# Reading a nanobody interface on a PIN-family toxin

The surface covered by this nanobody was mostly helical, with a small contribution from a strand, and mixed hydrophobic side chains with acidic ones. It belongs to a putative PIN-family toxin component of a toxin-antitoxin system from Bacteroidota, and the sequence may represent one domain of the protein. All structures and binding effects described here were predicted, and none was measured.

Target sequence: MRNSFFVIDTNTLISAFLSQQSKPVLAYERVKQIGKVSASIETYNEFCDTFIRDKFDKYISLETRLDILEGYGEIAVFSEISETITACRDPEDNKFLELAIAINASCIITGDKDLLELNPFRGIPILNAADFLNVF

Starting nanobody: EVQLVESGGGLVQPGGSLRLSCAASGFTINPNSMSWVRQAPGKGLEWVSYILGYTTITNYADSVKGRFTISRDNSKNTLYLQMNSLRAEDTASYYCARGPRKLEYMDVWGQGTLVTVSS

In silico complex, binder last:
Amino acid sequence: MRNSFFVIDTNTLISAFLSQQSKPVLAYERVKQIGKVSASIETYNEFCDTFIRDKFDKYISLETRLDILEGYGEIAVFSEISETITACRDPEDNKFLELAIAINASCIITGDKDLLELNPFRGIPILNAADFLNVF
Amino acid sequence: EVQLVESGGGLVQPGGSLRLSCAASGFTINPNSMSWVRQAPGKGLEWVSYILGYTTITNYADSVKGRFTISRDNSKNTLYLQMNSLRAEDTASYYCARGPRKLEYMDVWGQGTLVTVSS
């Protein structure tokens, strides 16, 4: 069985866990059906550091958010970064390109315009959740 | 062989401090969520503290918050619990465990180390 790996940016992941039946939720579920979500230490730490913030207390309790982070860390396929990339206007976004190259991702799923404008990046599609669902 | 071995327990006076160690073998501690759990004489298991795998994110039971600090040293493959301002009610056997934060999902347990807080 072939494994396809997908990179999902931090905001899309958070949206997938904060909402029901949204495009990010559907995209996340589709990724799990057709392949594997992927992470690096850097992307996982960004997701964890962001999702733990007090501003999310009104949506999901801290205890449930910790459960979500644990679950994501268990199912994601982790890859070490092999190449430094400086293509993004926001340097904090380069980590998603670095992961995608390292794991040979089938797609990067993001709503971030700085990443989307780089589509395709070395043959890797960069799509928002809605466009990902139309193509995959 | 996957193992966790606790050490550092002993007798201490109220207000005192101890540092517990938990040496892991057969697996790498860093990717795994780890907890300290305690059992007072004649009581059930009480979750004490937690550190999320890969990260420095920690969580504590209300009864120990501000007094206990969980940490890990990845180079030594070892989990620690720094216990300060100890009270008589902290008297328990202390276990380290691997797995999700809920007790029923923890899959590897140490044998425990006894901490006695007494005058």

Residues are numbered sequentially along each chain, without an antibody numbering scheme. At the start, the binder's CDR2 loop supplied most of the contacts, including Y54 against target I41, Y44 and F78. From CDR3, R101 formed salt bridges with target E63 and D67. Each trial made one substitution in the binder and was compared with the running best.

## Trial 1: Y50->N

The substitution Y50->N in CDR2 ranked worse than the starting design and was dropped. The tyrosine had rested against target E70 and hydrogen-bonded to it. Asparagine can also donate hydrogen bonds, but it was probably too short to reach the same partner. The variant could not be placed reliably on the target, so its contacts remained unknown.

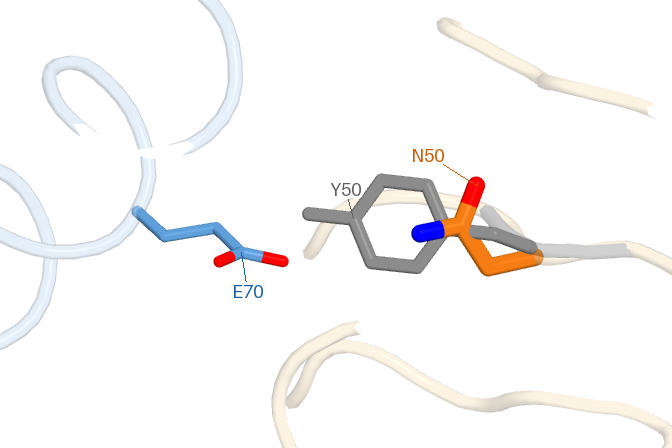
Binder Y50->N near target E70, with the variant laid onto the earlier design's pose and the old side chain gray, the new one orange and target residues blue. Dashes in these pictures mark polar contacts in a single prediction; some don't hold up in repeat predictions, and the text doesn't count them.

## Trial 2: T55->N

T55->N, also in CDR2, gave a predicted loss and was not kept. Threonine had sat against target Y44 and C48, and the variant had no dependable binding geometry. Replacing a compact, branched side chain with a longer polar amide may have spoiled that fit.

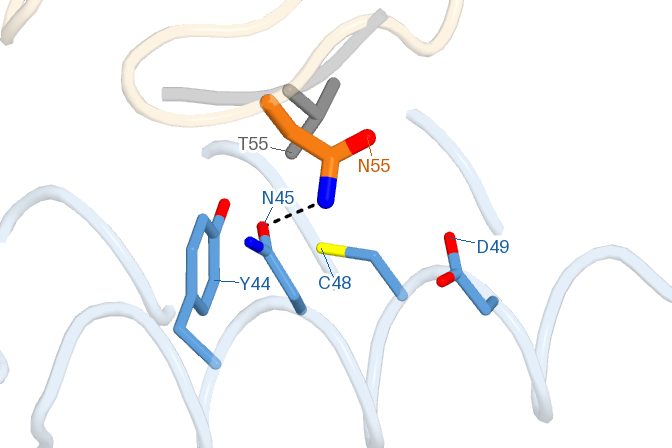
Binder T55->N with target Y44, N45, C48 and D49.

## Trial 3: N32->H

With N32->H in CDR1, the design ranked better and became the running best. Neither asparagine nor histidine touched the target consistently, so the contacts did not explain the gain. An effect on loop shape was possible but unproven.

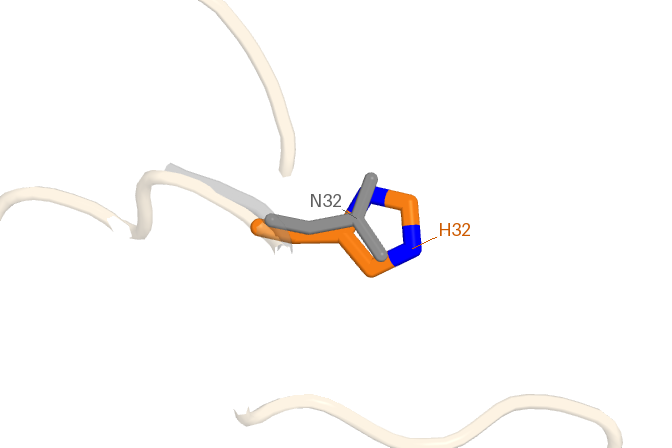
Binder N32->H, with no target residue close enough to be drawn.

## Trial 4: T55->Y

A large predicted loss followed T55->Y, which was discarded. Threonine's contacts with target Y44 and C48 gave way to an uncertain pose. Tyrosine offers more surface, but that helps only where there is room, and its ring was probably too bulky here.

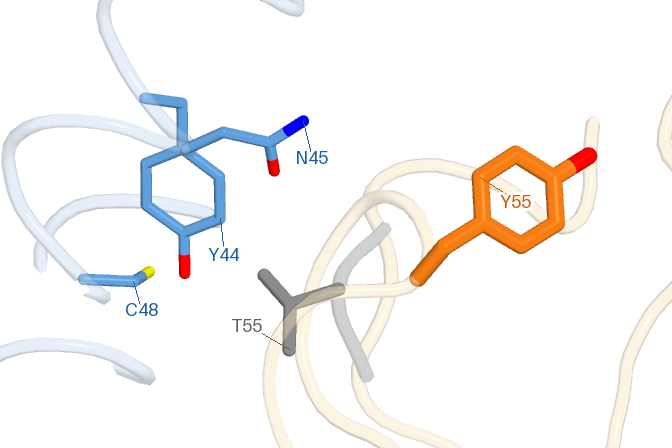
Binder T55->Y beside target Y44, N45 and C48.

## Trial 5: P100->R

In CDR3, P100->R ranked far worse and was rejected. Proline had lain against target E70 in the running best. A positive charge might seem a natural partner for that glutamate, yet the variant found no convincing placement. Arginine may have crowded the site or loosened a loop that proline had restrained.

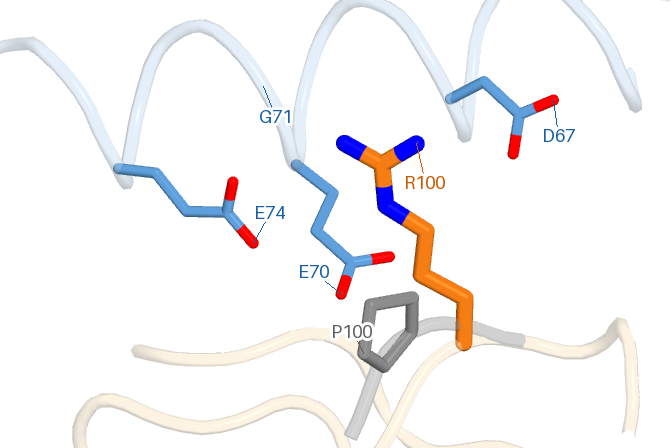
Binder P100->R with target D67, E70, G71 and E74.

## Trial 6: P100->A

P100->A produced a large predicted loss, so proline stayed. The pose was again unresolved, leaving no evidence that alanine could replace the contact with target E70. Since a small neutral residue fared badly too, crowding alone was an unlikely explanation. Both results pointed toward proline's ring and its restriction of the backbone.

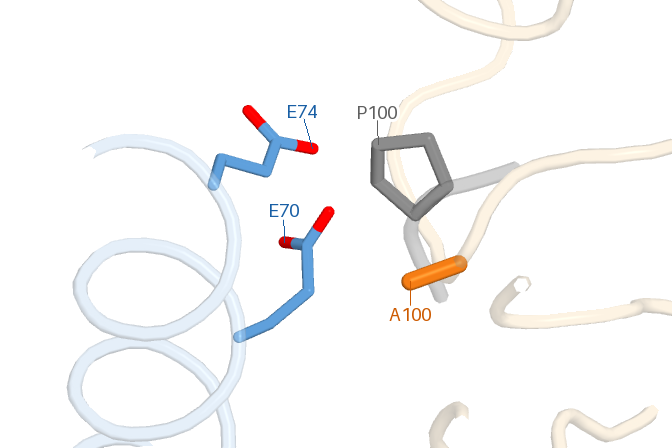
Binder P100->A near target E70 and E74.

## Trial 7: I57->M

The CDR2 substitution I57->M ranked far worse and was set aside. Isoleucine had nestled against target C48 and I52, whereas the methionine variant could not be positioned with confidence. Both residues are hydrophobic, which suggested that isoleucine's branched, less flexible shape mattered as well.

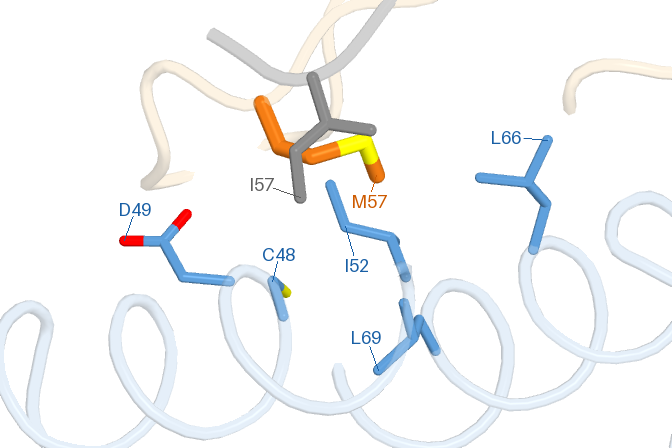
Binder I57->M among target C48, D49, I52, L66 and L69.

## Trial 8: I57->G

I57->G brought a large predicted loss and was not retained. Glycine had no side chain to offer target C48 and I52, and no reliable pose emerged. Lost hydrophobic contact and a more mobile backbone could both have contributed.

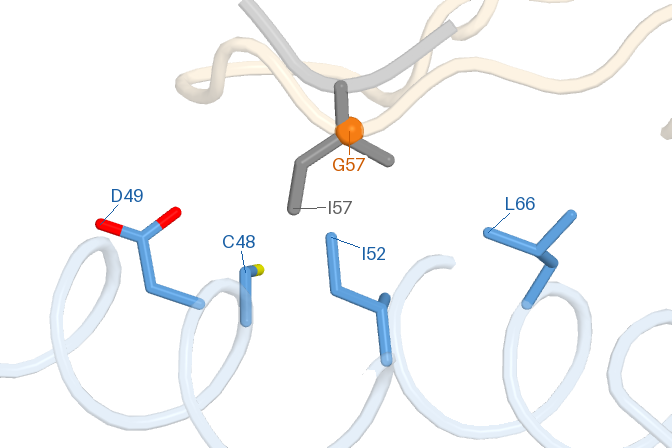
Binder I57->G with target C48, D49, I52 and L66.

## Trial 9: S33->F

The design carrying S33->F in CDR1 ranked far worse, leaving the running best unchanged. Serine had hydrogen-bonded to target E70. Phenylalanine removed the hydroxyl and added a large nonpolar ring, a poor partner for a carboxylate. With the variant's placement uncertain, the effects of bulk and polarity could not be separated.

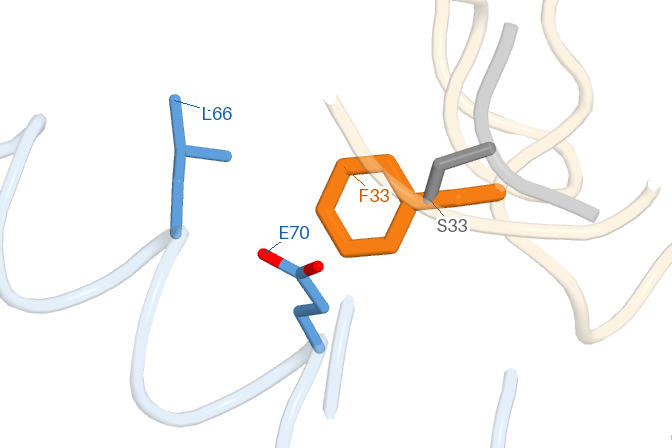
Binder S33->F near target L66 and E70.

## Trial 10: G53->R

G53->R in CDR2 gave a large predicted gain and joined H32 in the running best. Glycine had only grazed target Y44. Arginine lay along target Y44, G73 and E74 and formed a salt bridge with E70, while the backbone of binder Y54 gained a hydrogen bond to target N45. Arginine probably suited this spot because its hydrocarbon stem could cover exposed surface while its charged tip met an acidic partner.

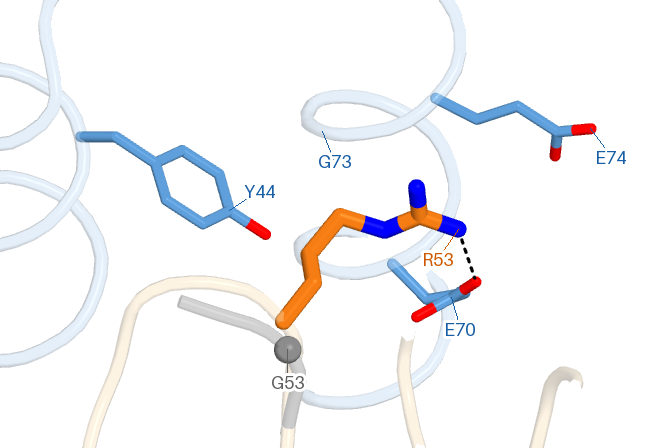
Binder G53->R with target Y44, E70, G73 and E74.

## Trial 11: K102->D

After K102->D in CDR3, the ranking was essentially unchanged, and lysine was kept. Neither residue made a lasting contact with the target, which may explain why reversing the charge mattered so little. Binder R53 gained a salt bridge with target E74, but this brought no clear predicted benefit.

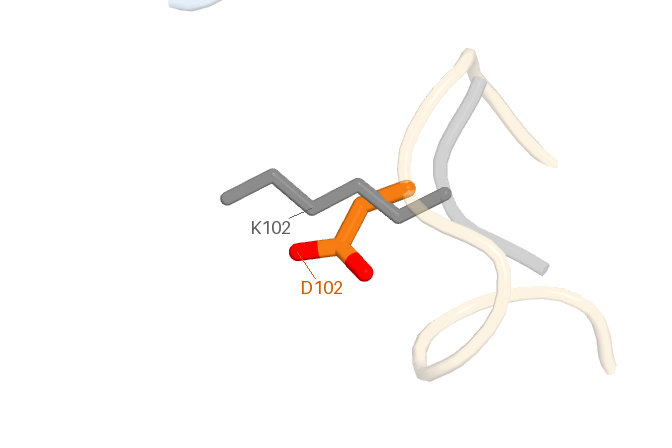
Binder K102->D, with no target residue near enough to be shown.

## Trial 12: R53->P

R53->P ranked far worse and went no further. Arginine had covered target Y44, G73 and E74 and paired with E70, but the proline variant had no trustworthy pose. Proline lacks arginine's reach and charge, and its rigid backbone may also have distorted CDR2.

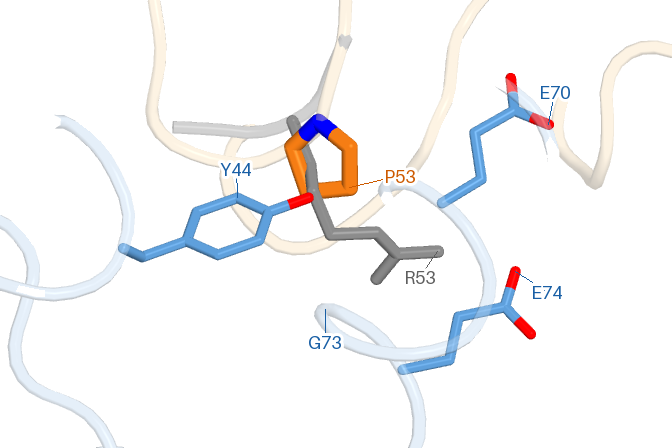
Binder R53->P beside target Y44, E70, G73 and E74.

## Trial 13: R53->L

The outcome of R53->L was a predicted loss, and arginine remained. Leucine still touched target Y44, E70 and G73, but gave up the salt bridge with E70 and the contact with E74. The loss was smaller than with proline, suggesting that nonpolar contact supplied part of arginine's value, with charge and reach adding the rest.

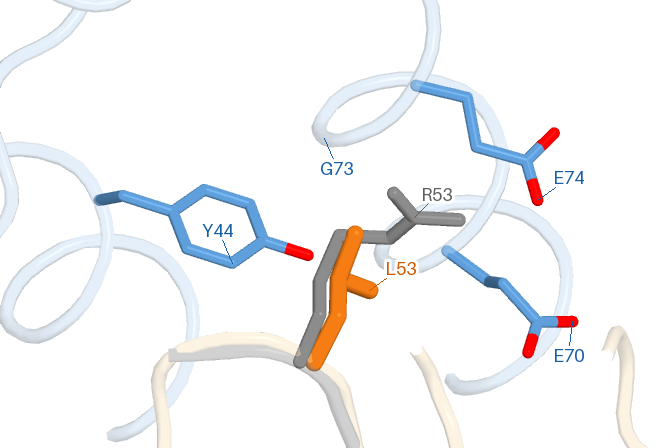
Binder R53->L with target Y44, E70, G73 and E74.

## Trial 14: N59->A

N59->A in CDR2 ranked about level with the running best and was not adopted. Asparagine had leaned on target L66, which alanine only brushed. That contact apparently contributed little, as might be expected of a polar amide against a leucine.

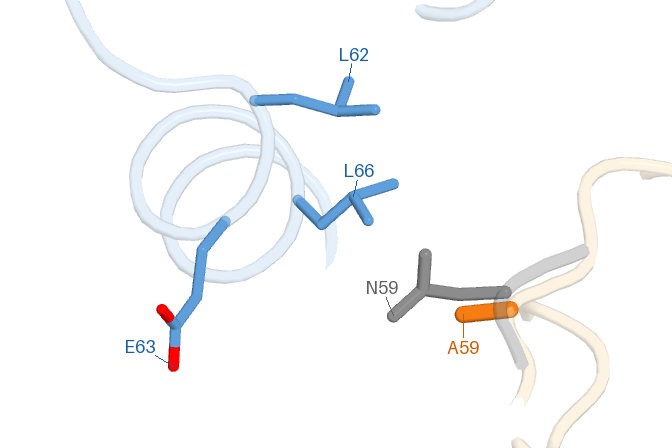
Binder N59->A near target L62, E63 and L66.

## Trial 15: I57->G

Made this time with R53 present, I57->G caused a large predicted loss and was discarded. Here the contacts could be read: glycine lost target C48 and scarcely reached target I52. The Y54 backbone hydrogen bond to target N45 and the P100 contact with target E70 also disappeared. New contacts from binder Y50 to target L66, and a salt bridge from binder R53 to target E74, did not compensate. Isoleucine therefore seemed to help seat the wider interface.

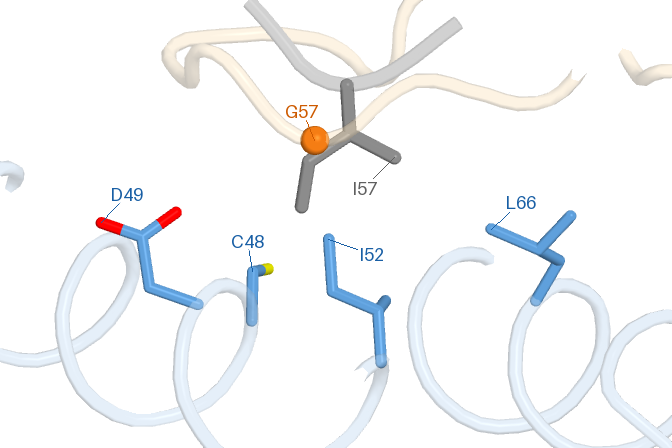
Binder I57->G alongside target C48, D49, I52 and L66.

## Trial 16: R53->E

Reversing the charge with R53->E ranked far worse, so the running best stood. Glutamate kept the contact with target Y44 but lost G73 and E74, and placed a negative charge close to E70 where the salt bridge had been. Binder P100 also lost contact with target E70. Repulsion plausibly explained why glutamate fared worse than neutral leucine.

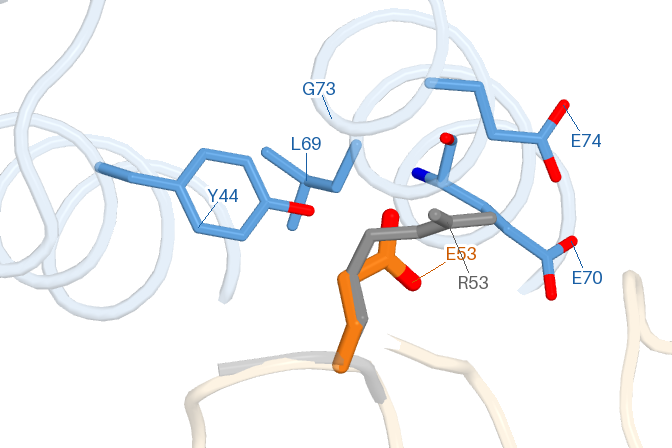
Binder R53->E with target Y44, L69, E70, G73 and E74.

## Trial 17: T55->S

T55->S came out as a predicted loss and was dropped. In the running best, threonine touched target Y44, N45 and C48, whereas serine made only glancing contact with N45. Serine keeps the hydroxyl but lacks the methyl group. Together with the asparagine and tyrosine results, this suggested a snug site matched to threonine's size and branching.

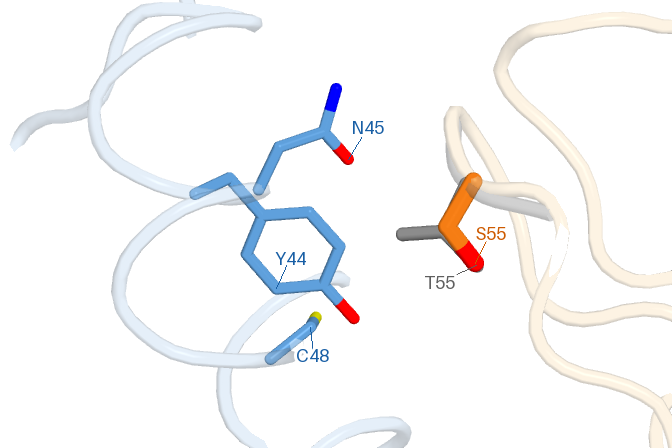
Binder T55->S beside target Y44, N45 and C48.

## Trial 18: L52->S

The CDR2 substitution L52->S ranked far worse and was not carried forward. Binder L52 had pressed against target L69 and E70, while serine held no stable contact. The backbone hydrogen bond from binder Y54 to target N45 was lost too. Leucine probably both covered nonpolar surface and helped position the loop.

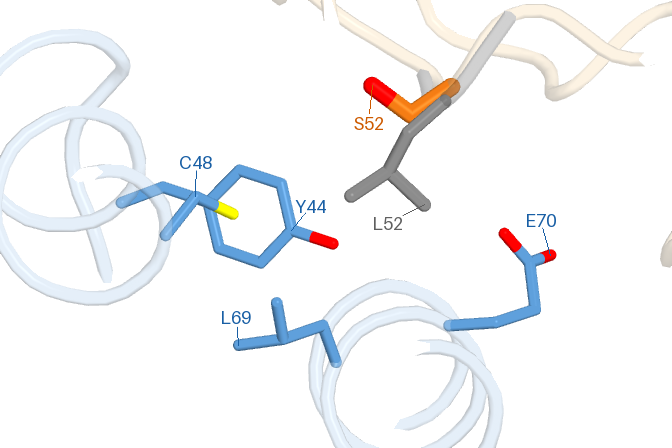
Binder L52->S with target Y44, C48, L69 and E70.

## The resulting design

The overall best came from trial 10 and carried N32->H and G53->R. It ranked far better than the starting nanobody, and its predicted interface was moderately confident.

Final nanobody: EVQLVESGGGLVQPGGSLRLSCAASGFTINPHSMSWVRQAPGKGLEWVSYILRYTTITNYADSVKGRFTISRDNSKNTLYLQMNSLRAEDTASYYCARGPRKLEYMDVWGQGTLVTVSS

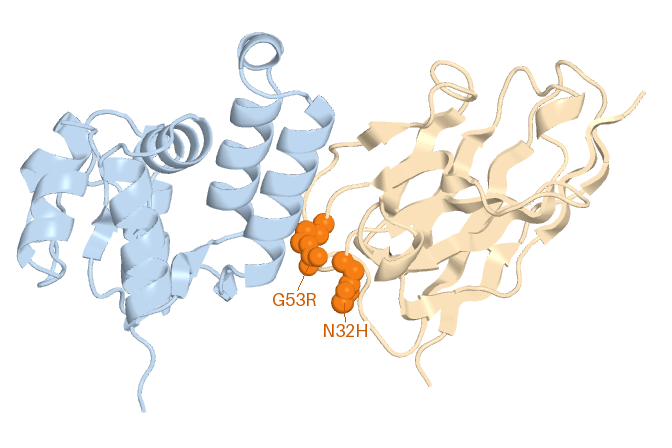
The whole final complex, with the target pale blue, the binder pale orange and the side chains changed by N32->H and G53->R as orange spheres.

## What this target wants from a binder

The predictions favored closely fitted CDR2 side chains on the target's helices: leucine at binder position 52 against L69 and E70, threonine at 55 against Y44, N45 and C48, and isoleucine at 57 against C48 and I52. Shrinking any of these ranked worse, as did the longer or bulkier replacements tried at 55 and 57.

Around target E70, they favored a long, positive side chain at binder position 53, a small hydrogen-bond donor at 33 and proline at 100. Tyrosine was preferred to asparagine at 50, although its initial contact with E70 was not among those of the final model. Histidine at 32 helped for reasons the contacts did not reveal.

Binder Y54 covered target I41, Y44 and F78, and binder R101 paired with target E63 and D67, but neither was varied, so their importance remained untested. Positions 59 and 102 tolerated the substitutions tried.

The predictions argued against an acid or proline at 53, a bulky ring at 33 or 55, and replacing P100. Positive charge near the acidic patch was favored selectively: arginine gave a large predicted gain at 53 and a large predicted loss at 100.